The target is bis(5'-nucleosyl)-tetraphosphatase [asymmetrical] from Solobacterium.

Target sequence: MKKEKSCGAIVYRKQEGVIQFLLIHQALGHWTFPKGHVEDGETEQQTAYREIIEETGVEVSFEDGFRVVNTYSPKEDTLKDVIFFLAQPIGGHEEPQPSEVSDVRWLTCVEAHAIITYPSDRALLKKAIDHIRLRGDWKEY

Starting nanobody, numbered sequentially along the chain: QVQLQESGGGLVQAGGSLRLSCAASGNTRYVRYMGWYRQAPGKEREFVAAIARSGKAIYADSVKGRFTISRDNAKNTVYLQMNSLKPEDTAVYYCASGSRKYWGQGTQVTVSS

In silico complex, binder last:
Amino acid sequence: MKKEKSCGAIVYRKQEGVIQFLLIHQALGHWTFPKGHVEDGETEQQTAYREIIEETGVEVSFEDGFRVVNTYSPKEDTLKDVIFFLAQPIGGHEEPQPSEVSDVRWLTCVEAHAIITYPSDRALLKKAIDHIRLRGDWKEY
Amino acid sequence: QVQLQESGGGLVQAGGSLRLSCAASGNTRYVRYMGWYRQAPGKEREFVAAIARSGKAIYADSVKGRFTISRDNAKNTVYLQMNSLKPEDTAVYYCASGSRKYWGQGTQVTVSS
């Protein structure tokens, strides 16, 4: 049984009172959150930071208190954990990675829910929204 | 394509300093994150430090306070200033892009006691 581990984040911002989430369109056709494999003894957040900037061009800062693991089997002999943090942008420019990512978008809650390909990623979005809502500064559209 | 070329390795006494360089050429628009990694004989390759285009740096715990990573965006070059070197810093040092698609050939750093 092979084990794989990837790390990424739900990246969100508040733009003119509206919360938006960063989504990528993978070259294979899926809309999802940015993530990638842990390499070379990196910590989970080091991996997530690297993969997010490579896939989207966005530099992020991670929030404490949010770490969600999605586990699934991409093929018969493999279990994969994908660890997701919550993050906010602190720099960079949105630019898809040419060979892996065809589009990068900031989407509202409704838009993100509609466009996300996999149910597990939609559930992850809901967990992120619930977490942000606890701070009392959420504004849905 | 991106080409990465390391330089600056060598032999140095413990307590000494070296400065490594990693020059990027080719389609460097997409080189947003550059990392340094090292591999000692018989050990797995490990992360050392990385820097984003903005200048934000991150470090492995083993080198914090001793190593400083910096970049010159105009020259598409990343530097690793290594101070207070120890024999355990002896390794081949590699630079790589954040995608892990592009790697330099490596430069040997040897720290004698």

All structures and effects on binding described here are computer predictions rather than measurements.

## K56T

Binder K56, in CDR2, rests against target Y49 and I90. How would binding shift if the binder took on K56T?

It would likely weaken, so the starting design remains the current lead. Threonine hydrogen-bonds to target E59 but gives up both lysine contacts, and binder I58 and S99 lose their links to target Q46 and E54. One new bond apparently cannot replace the reach of lysine's long chain.

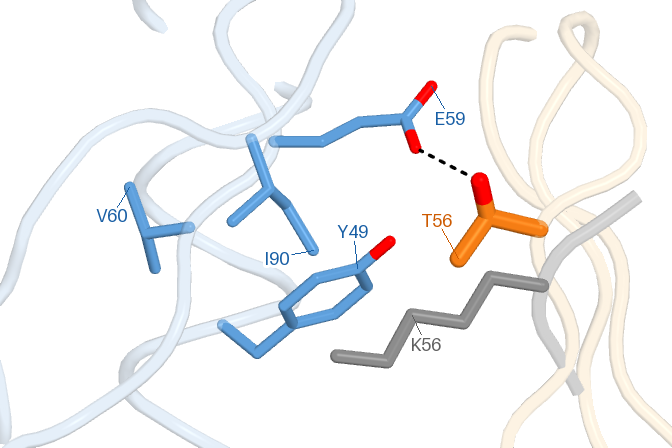
K56T near target Y49, E59 and I90, with the old side chain gray, the new one orange and the target's residues blue. The close-ups each come from a single predicted structure, whose polar contacts are dashed; a bond that most other predictions lack is treated as absent in the text.

## K56Y

The same lysine, lying against target Y49 and I90, now becomes aromatic. True or false: compared with the current lead, K56Y changes binding very little.

False; predicted binding deteriorates sharply, and the mutant has no reliable docking position. With both threonine and tyrosine faring worse, this acidic neighborhood may prefer a flexible, positively charged side chain.

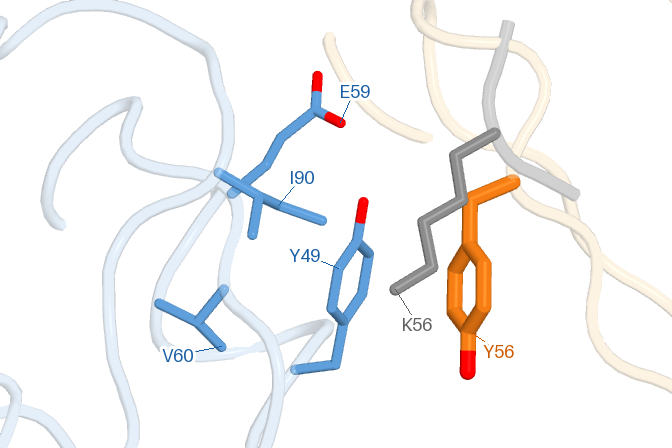
K56Y with target Y49, E59, V60 and I90.

## G98H

Binder G98, in CDR3, hydrogen-bonds through its backbone to target R50. Is there any binding penalty from G98H?

Yes, a large one is predicted, and the complex cannot be modelled with confidence. Glycine lets a backbone approach closely and bend freely, so a histidine ring may crowd the target or distort the loop.

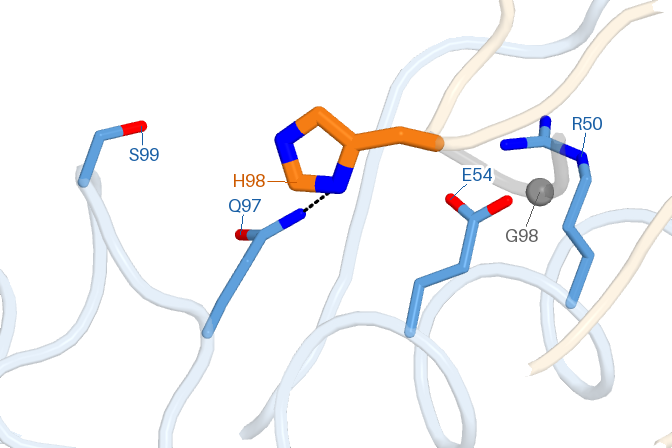
G98H with target R50, E54, Q97 and S99.

## A52T

Binder A52, in CDR2, sits against target E59. What consequence would you predict from A52T for target engagement?

Probably much weaker engagement, with no convincing bound arrangement. Threonine branches right next to the backbone, and a space suited to alanine's methyl group may not accommodate it.

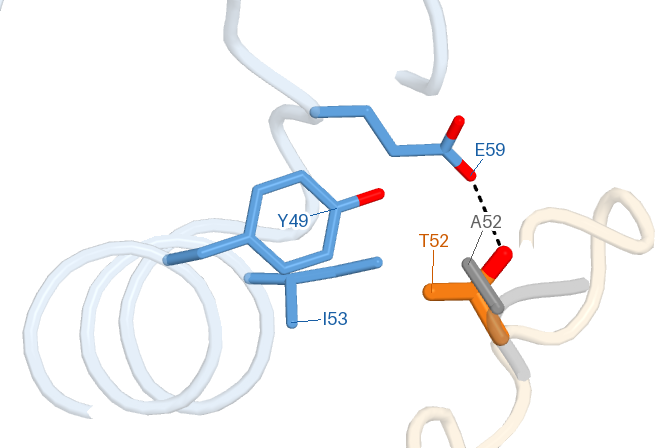
A52T with target Y49, I53 and E59.

## Y30F

Binder Y30, in CDR1, lies against target E95 and P98. Is the Y30F mutant a stronger or weaker binder than the current lead?

Neither; it is predicted to be about on par, and tyrosine stays. Phenylalanine keeps the P98 contact and drops the one with E95. The ring against proline seems to matter more than the hydroxyl.

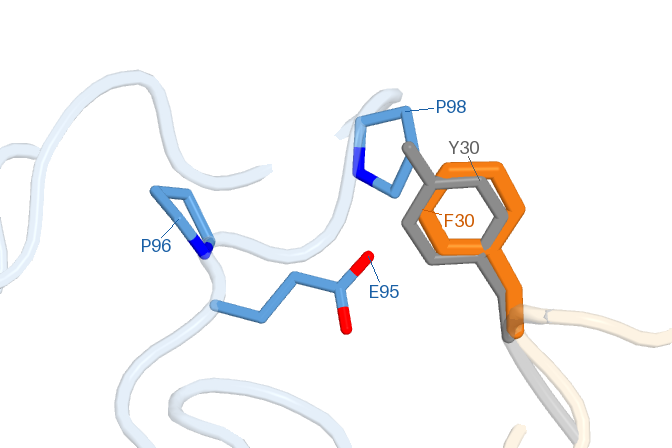
Y30F with target E95, P96 and P98.

## Y33H

Binder Y33, in CDR1, covers Y49, R50 and I53 on a target helix. What would happen to binding if the binder took on Y33H?

It would likely weaken greatly, and the mutant finds no dependable placement. Histidine is smaller and more polar, probably a poor cover for the nonpolar surfaces of those three side chains.

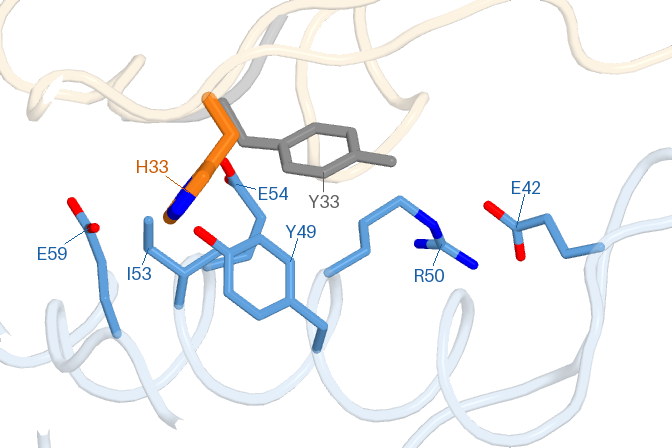
Y33H laid onto the earlier design's pose, with target Y49, R50, I53 and E54.

## I58Y

Binder I58, in CDR2, touches target Q46. True or false: I58Y leaves binding much as it is in the current lead.

False; predicted binding deteriorates. Tyrosine reaches both target Q46 and Y49, and CDR1 gains some contacts, but binder F47 loses target Q46 and binder K56 loses target I90. The bulky ring may be displacing its neighbors.

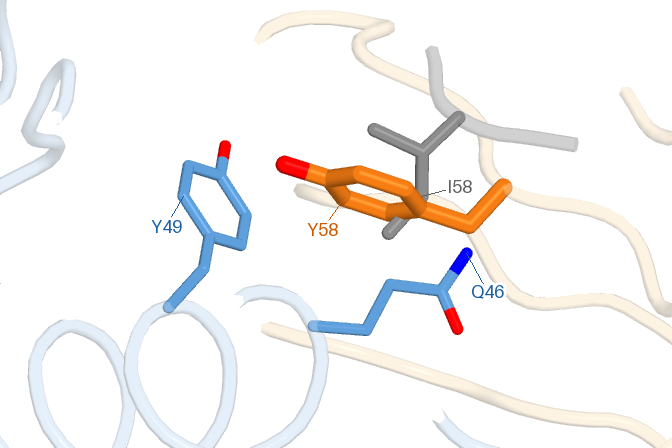
I58Y with target Q46 and Y49.

## R32Y

Binder R32, in CDR1, hydrogen-bonds to the backbone of target I53, E54, E95 and P96. It also forms a salt bridge with target E95 and nestles against that residue, I53 and G57. Does R32Y carry any binding penalty?

Yes, a heavy predicted penalty, leaving no trustworthy model of the complex. Arginine can donate several hydrogen bonds where the target helix ends and exposes its carbonyls. Tyrosine's single uncharged hydroxyl is unlikely to substitute.

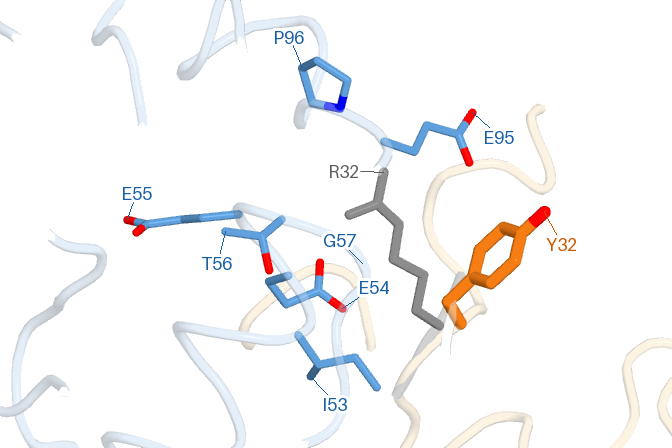
R32Y laid onto the earlier design's pose, with target I53, E54, G57, E95 and P96.

## R32N

The arginine that ties the target backbone and E95 together now becomes a small amide. What do you expect R32N to do to target engagement?

Probably much weaker engagement, again without a settled binding position. Asparagine can donate hydrogen bonds but is short and neutral. Together, the two substitutions suggest that this site needs arginine's combination of reach, charge and multiple donors.

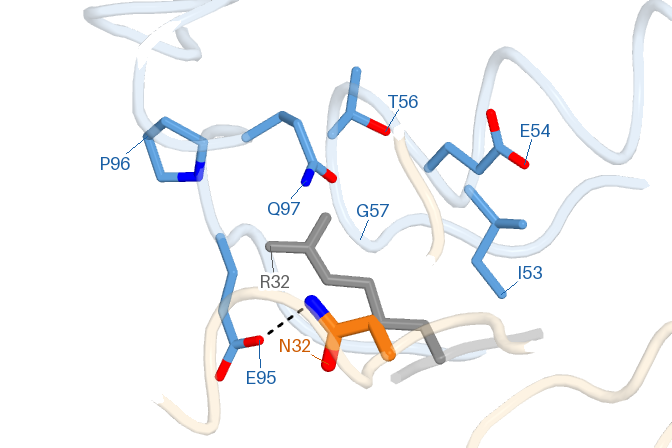
R32N with target I53, E54, G57, E95 and P96.

## Y33Q

Here the binder tyrosine covering target Y49, R50 and I53 gives way to a flexible amide. Is Y33Q a stronger or weaker binder than the current lead?

Far weaker, by prediction, and its placement on the target is uncertain. Like histidine, glutamine brings polar atoms to a patch that seems to want nonpolar cover.

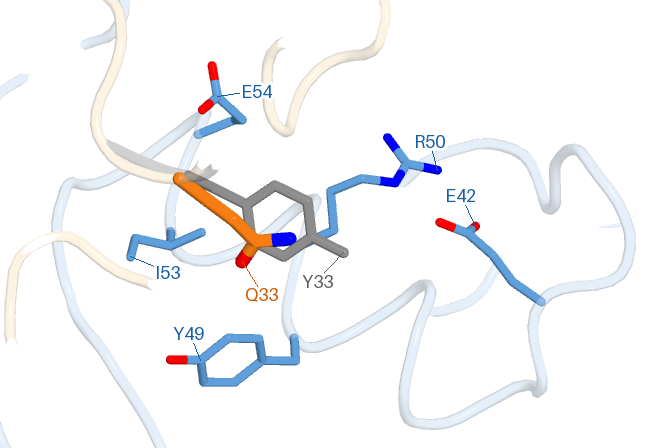
Y33Q laid onto the earlier design's pose, with target Y49, R50, I53 and E54.

## A52K

Binder A52 abuts the acidic target residue E59. How would binding respond to A52K?

It would likely weaken a great deal, and no credible complex emerges. Lysine could in principle pair with glutamate, but given the threonine result, lack of room probably outweighs complementary charge.

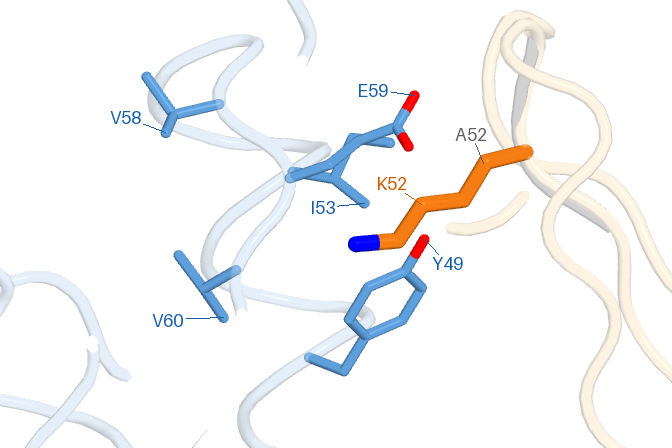
A52K laid onto the earlier design's pose, with target Y49, I53 and E59.

## I58L

The binder isoleucine touching target Q46 is exchanged for its isomer. True or false: compared with the current lead, I58L makes little difference to binding.

False; predicted binding improves, and this mutant becomes the current lead. Leucine settles against target Y49, while binder R45 adds close contact with target D40. Tyrosine also reached Y49, so the advantage may lie in getting there with a compact side chain that spares neighboring contacts.

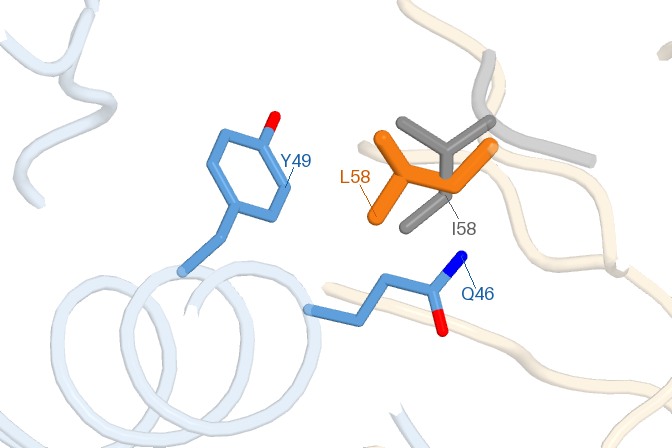
I58L with target Q46 and Y49.

## R53L

Binder R53, in CDR2, makes no consistent contact with the target. Is there any binding penalty from R53L?

Yes, a large one is predicted, and the mutant cannot be placed reliably. Direct contacts do not explain this. The arginine might support the loop's shape or supply long-range attraction to an acidic surface.

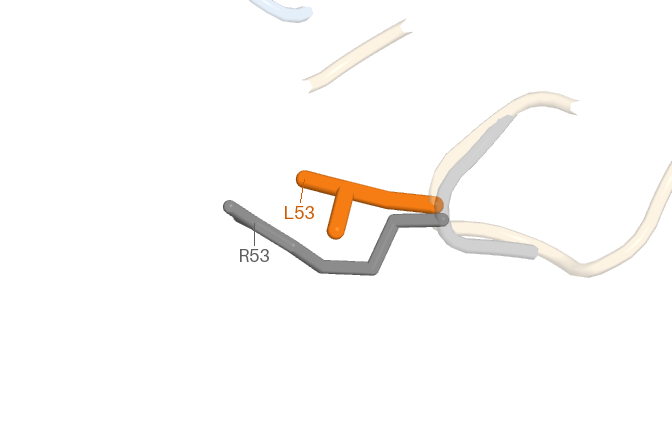
R53L, with no target residue close enough to be drawn.

## Y33M

In the current lead, binder Y33 covers target Y49, R50 and I53, and its backbone hydrogen-bonds to target E54. What would you forecast for target engagement with Y33M?

Probably much stronger engagement, and the current lead becomes Y33M/I58L. Methionine keeps all those contacts. Binder Y30 gains a backbone hydrogen bond to target Q97, and binder R32 and F47 gain packing on target E54 and D40, respectively. Binder F47 and S99 lose their links to target Q46 and E54.

Methionine is nonpolar, unlike histidine and glutamine, and more pliable than tyrosine. It may mold to the helix and let the surrounding residues seat better.

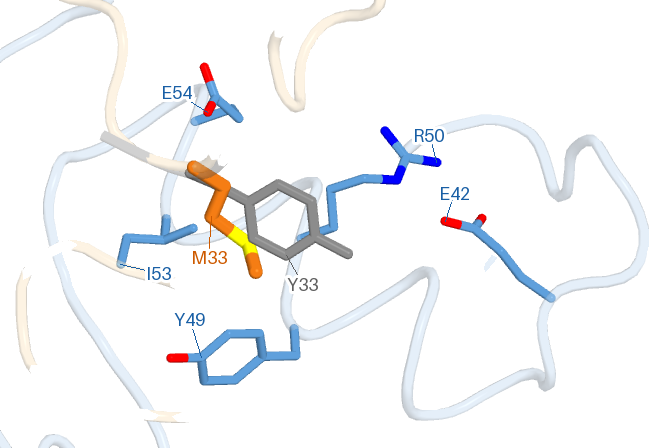
Y33M with target Y49, R50, I53 and E54.

## R29P

Binder R29, in CDR1, forms a salt bridge with target E95. Does R29P make a stronger or weaker binder than the current lead?

A weaker one is predicted, so arginine stays. Proline makes no lasting target contact. Despite a few gains elsewhere, binder Y30 loses target E95 and Q97, binder R32 loses a backbone bond to target E54, and binder E44 comes close to the like-charged target D40. Both the missing charge and a stiffened loop could contribute.

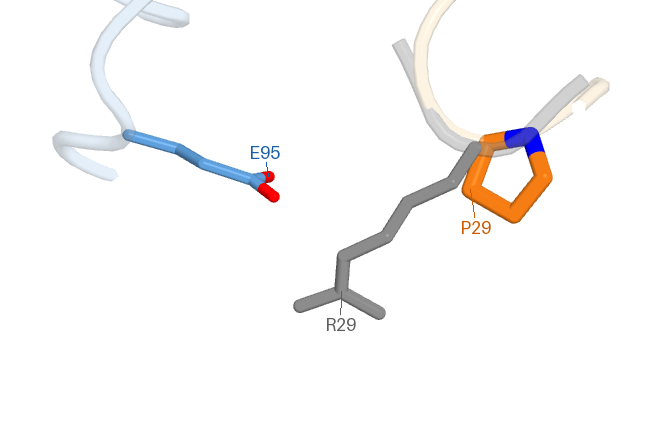
R29P with target E95.

## V31I

Binder V31, in CDR1, only grazes target E54. Which way would binding move with V31I?

It would probably not shift, and valine is kept. Isoleucine has no persistent target contact, and a backbone hydrogen bond to target E54 is lost at binder R32 and gained at binder G98. This side chain seems peripheral to the interface.

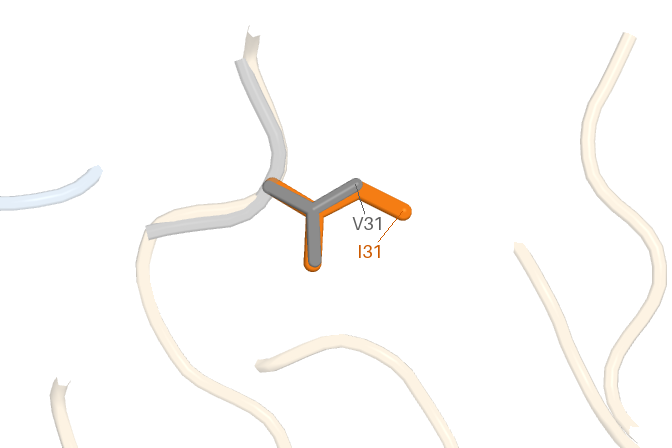
V31I, with no target residue near enough to be drawn.

## Y59L

Binder Y59, in CDR2, hydrogen-bonds through its backbone to target Q46. True or false: relative to the current lead, Y59L changes binding very little.

True, as predicted, and the current lead stands. Leucine keeps the bond, though binder R100 no longer leans on target R50. A contact made by the backbone plausibly tolerates a different side chain.

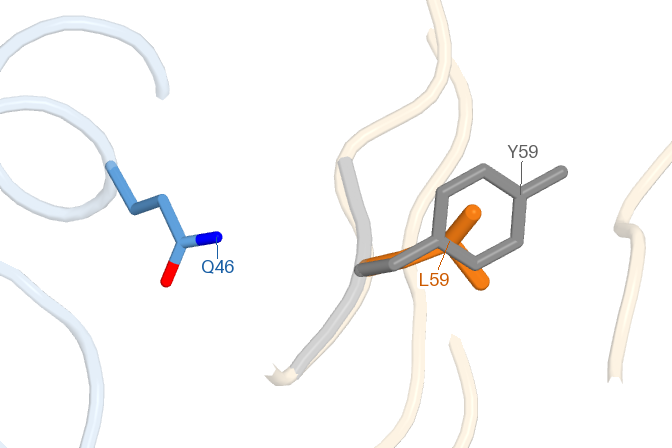
Y59L with target Q46.

## What this target wants from a binder

The best design overall is Y33M/I58L, which has a confidently modelled interface and is predicted to bind far better than the starting nanobody.

Final sequence: QVQLQESGGGLVQAGGSLRLSCAASGNTRYVRMMGWYRQAPGKEREFVAAIARSGKALYADSVKGRFTISRDNAKNTVYLQMNSLKPEDTAVYYCASGSRKYWGQGTQVTVSS

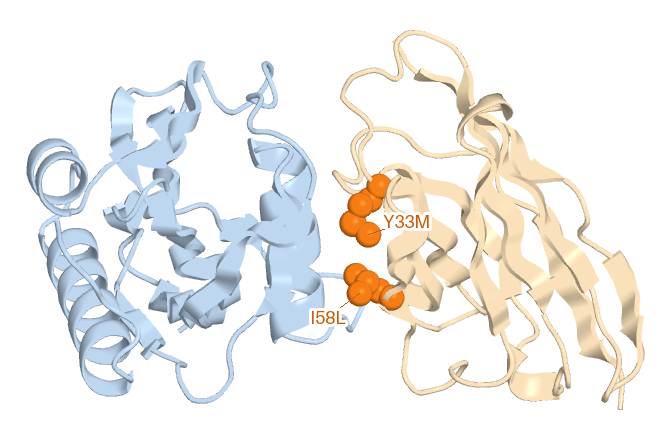
The whole final complex, with the target pale blue, the binder pale orange and the side chains that differ from the start as orange spheres.

The predictions favor nonpolar cover for the target helix bearing Q46, Y49, R50 and I53. On the binder, that means flexible methionine at 33 and leucine at 58, with K56 also lying against target Y49.

Around that patch, they favor positive charge facing acidic loops. Binder R32 bonds to the helix end and joins R29 in pairing with target E95. Binder R45 pairs with target D40, and binder R100 with target E39, D40 and E42, although neither was varied. Binder position 30 accepts either tyrosine or phenylalanine against target P98, and positions 31 and 59 tolerate the nonpolar replacements tried.

The predictions argue against histidine or glutamine at binder position 33, a bulky ring at 58, and larger side chains at A52 or G98. They also disfavor giving up the binder's basic residues R29, R32, K56 and R53, even though R53 has no steady contact with the target.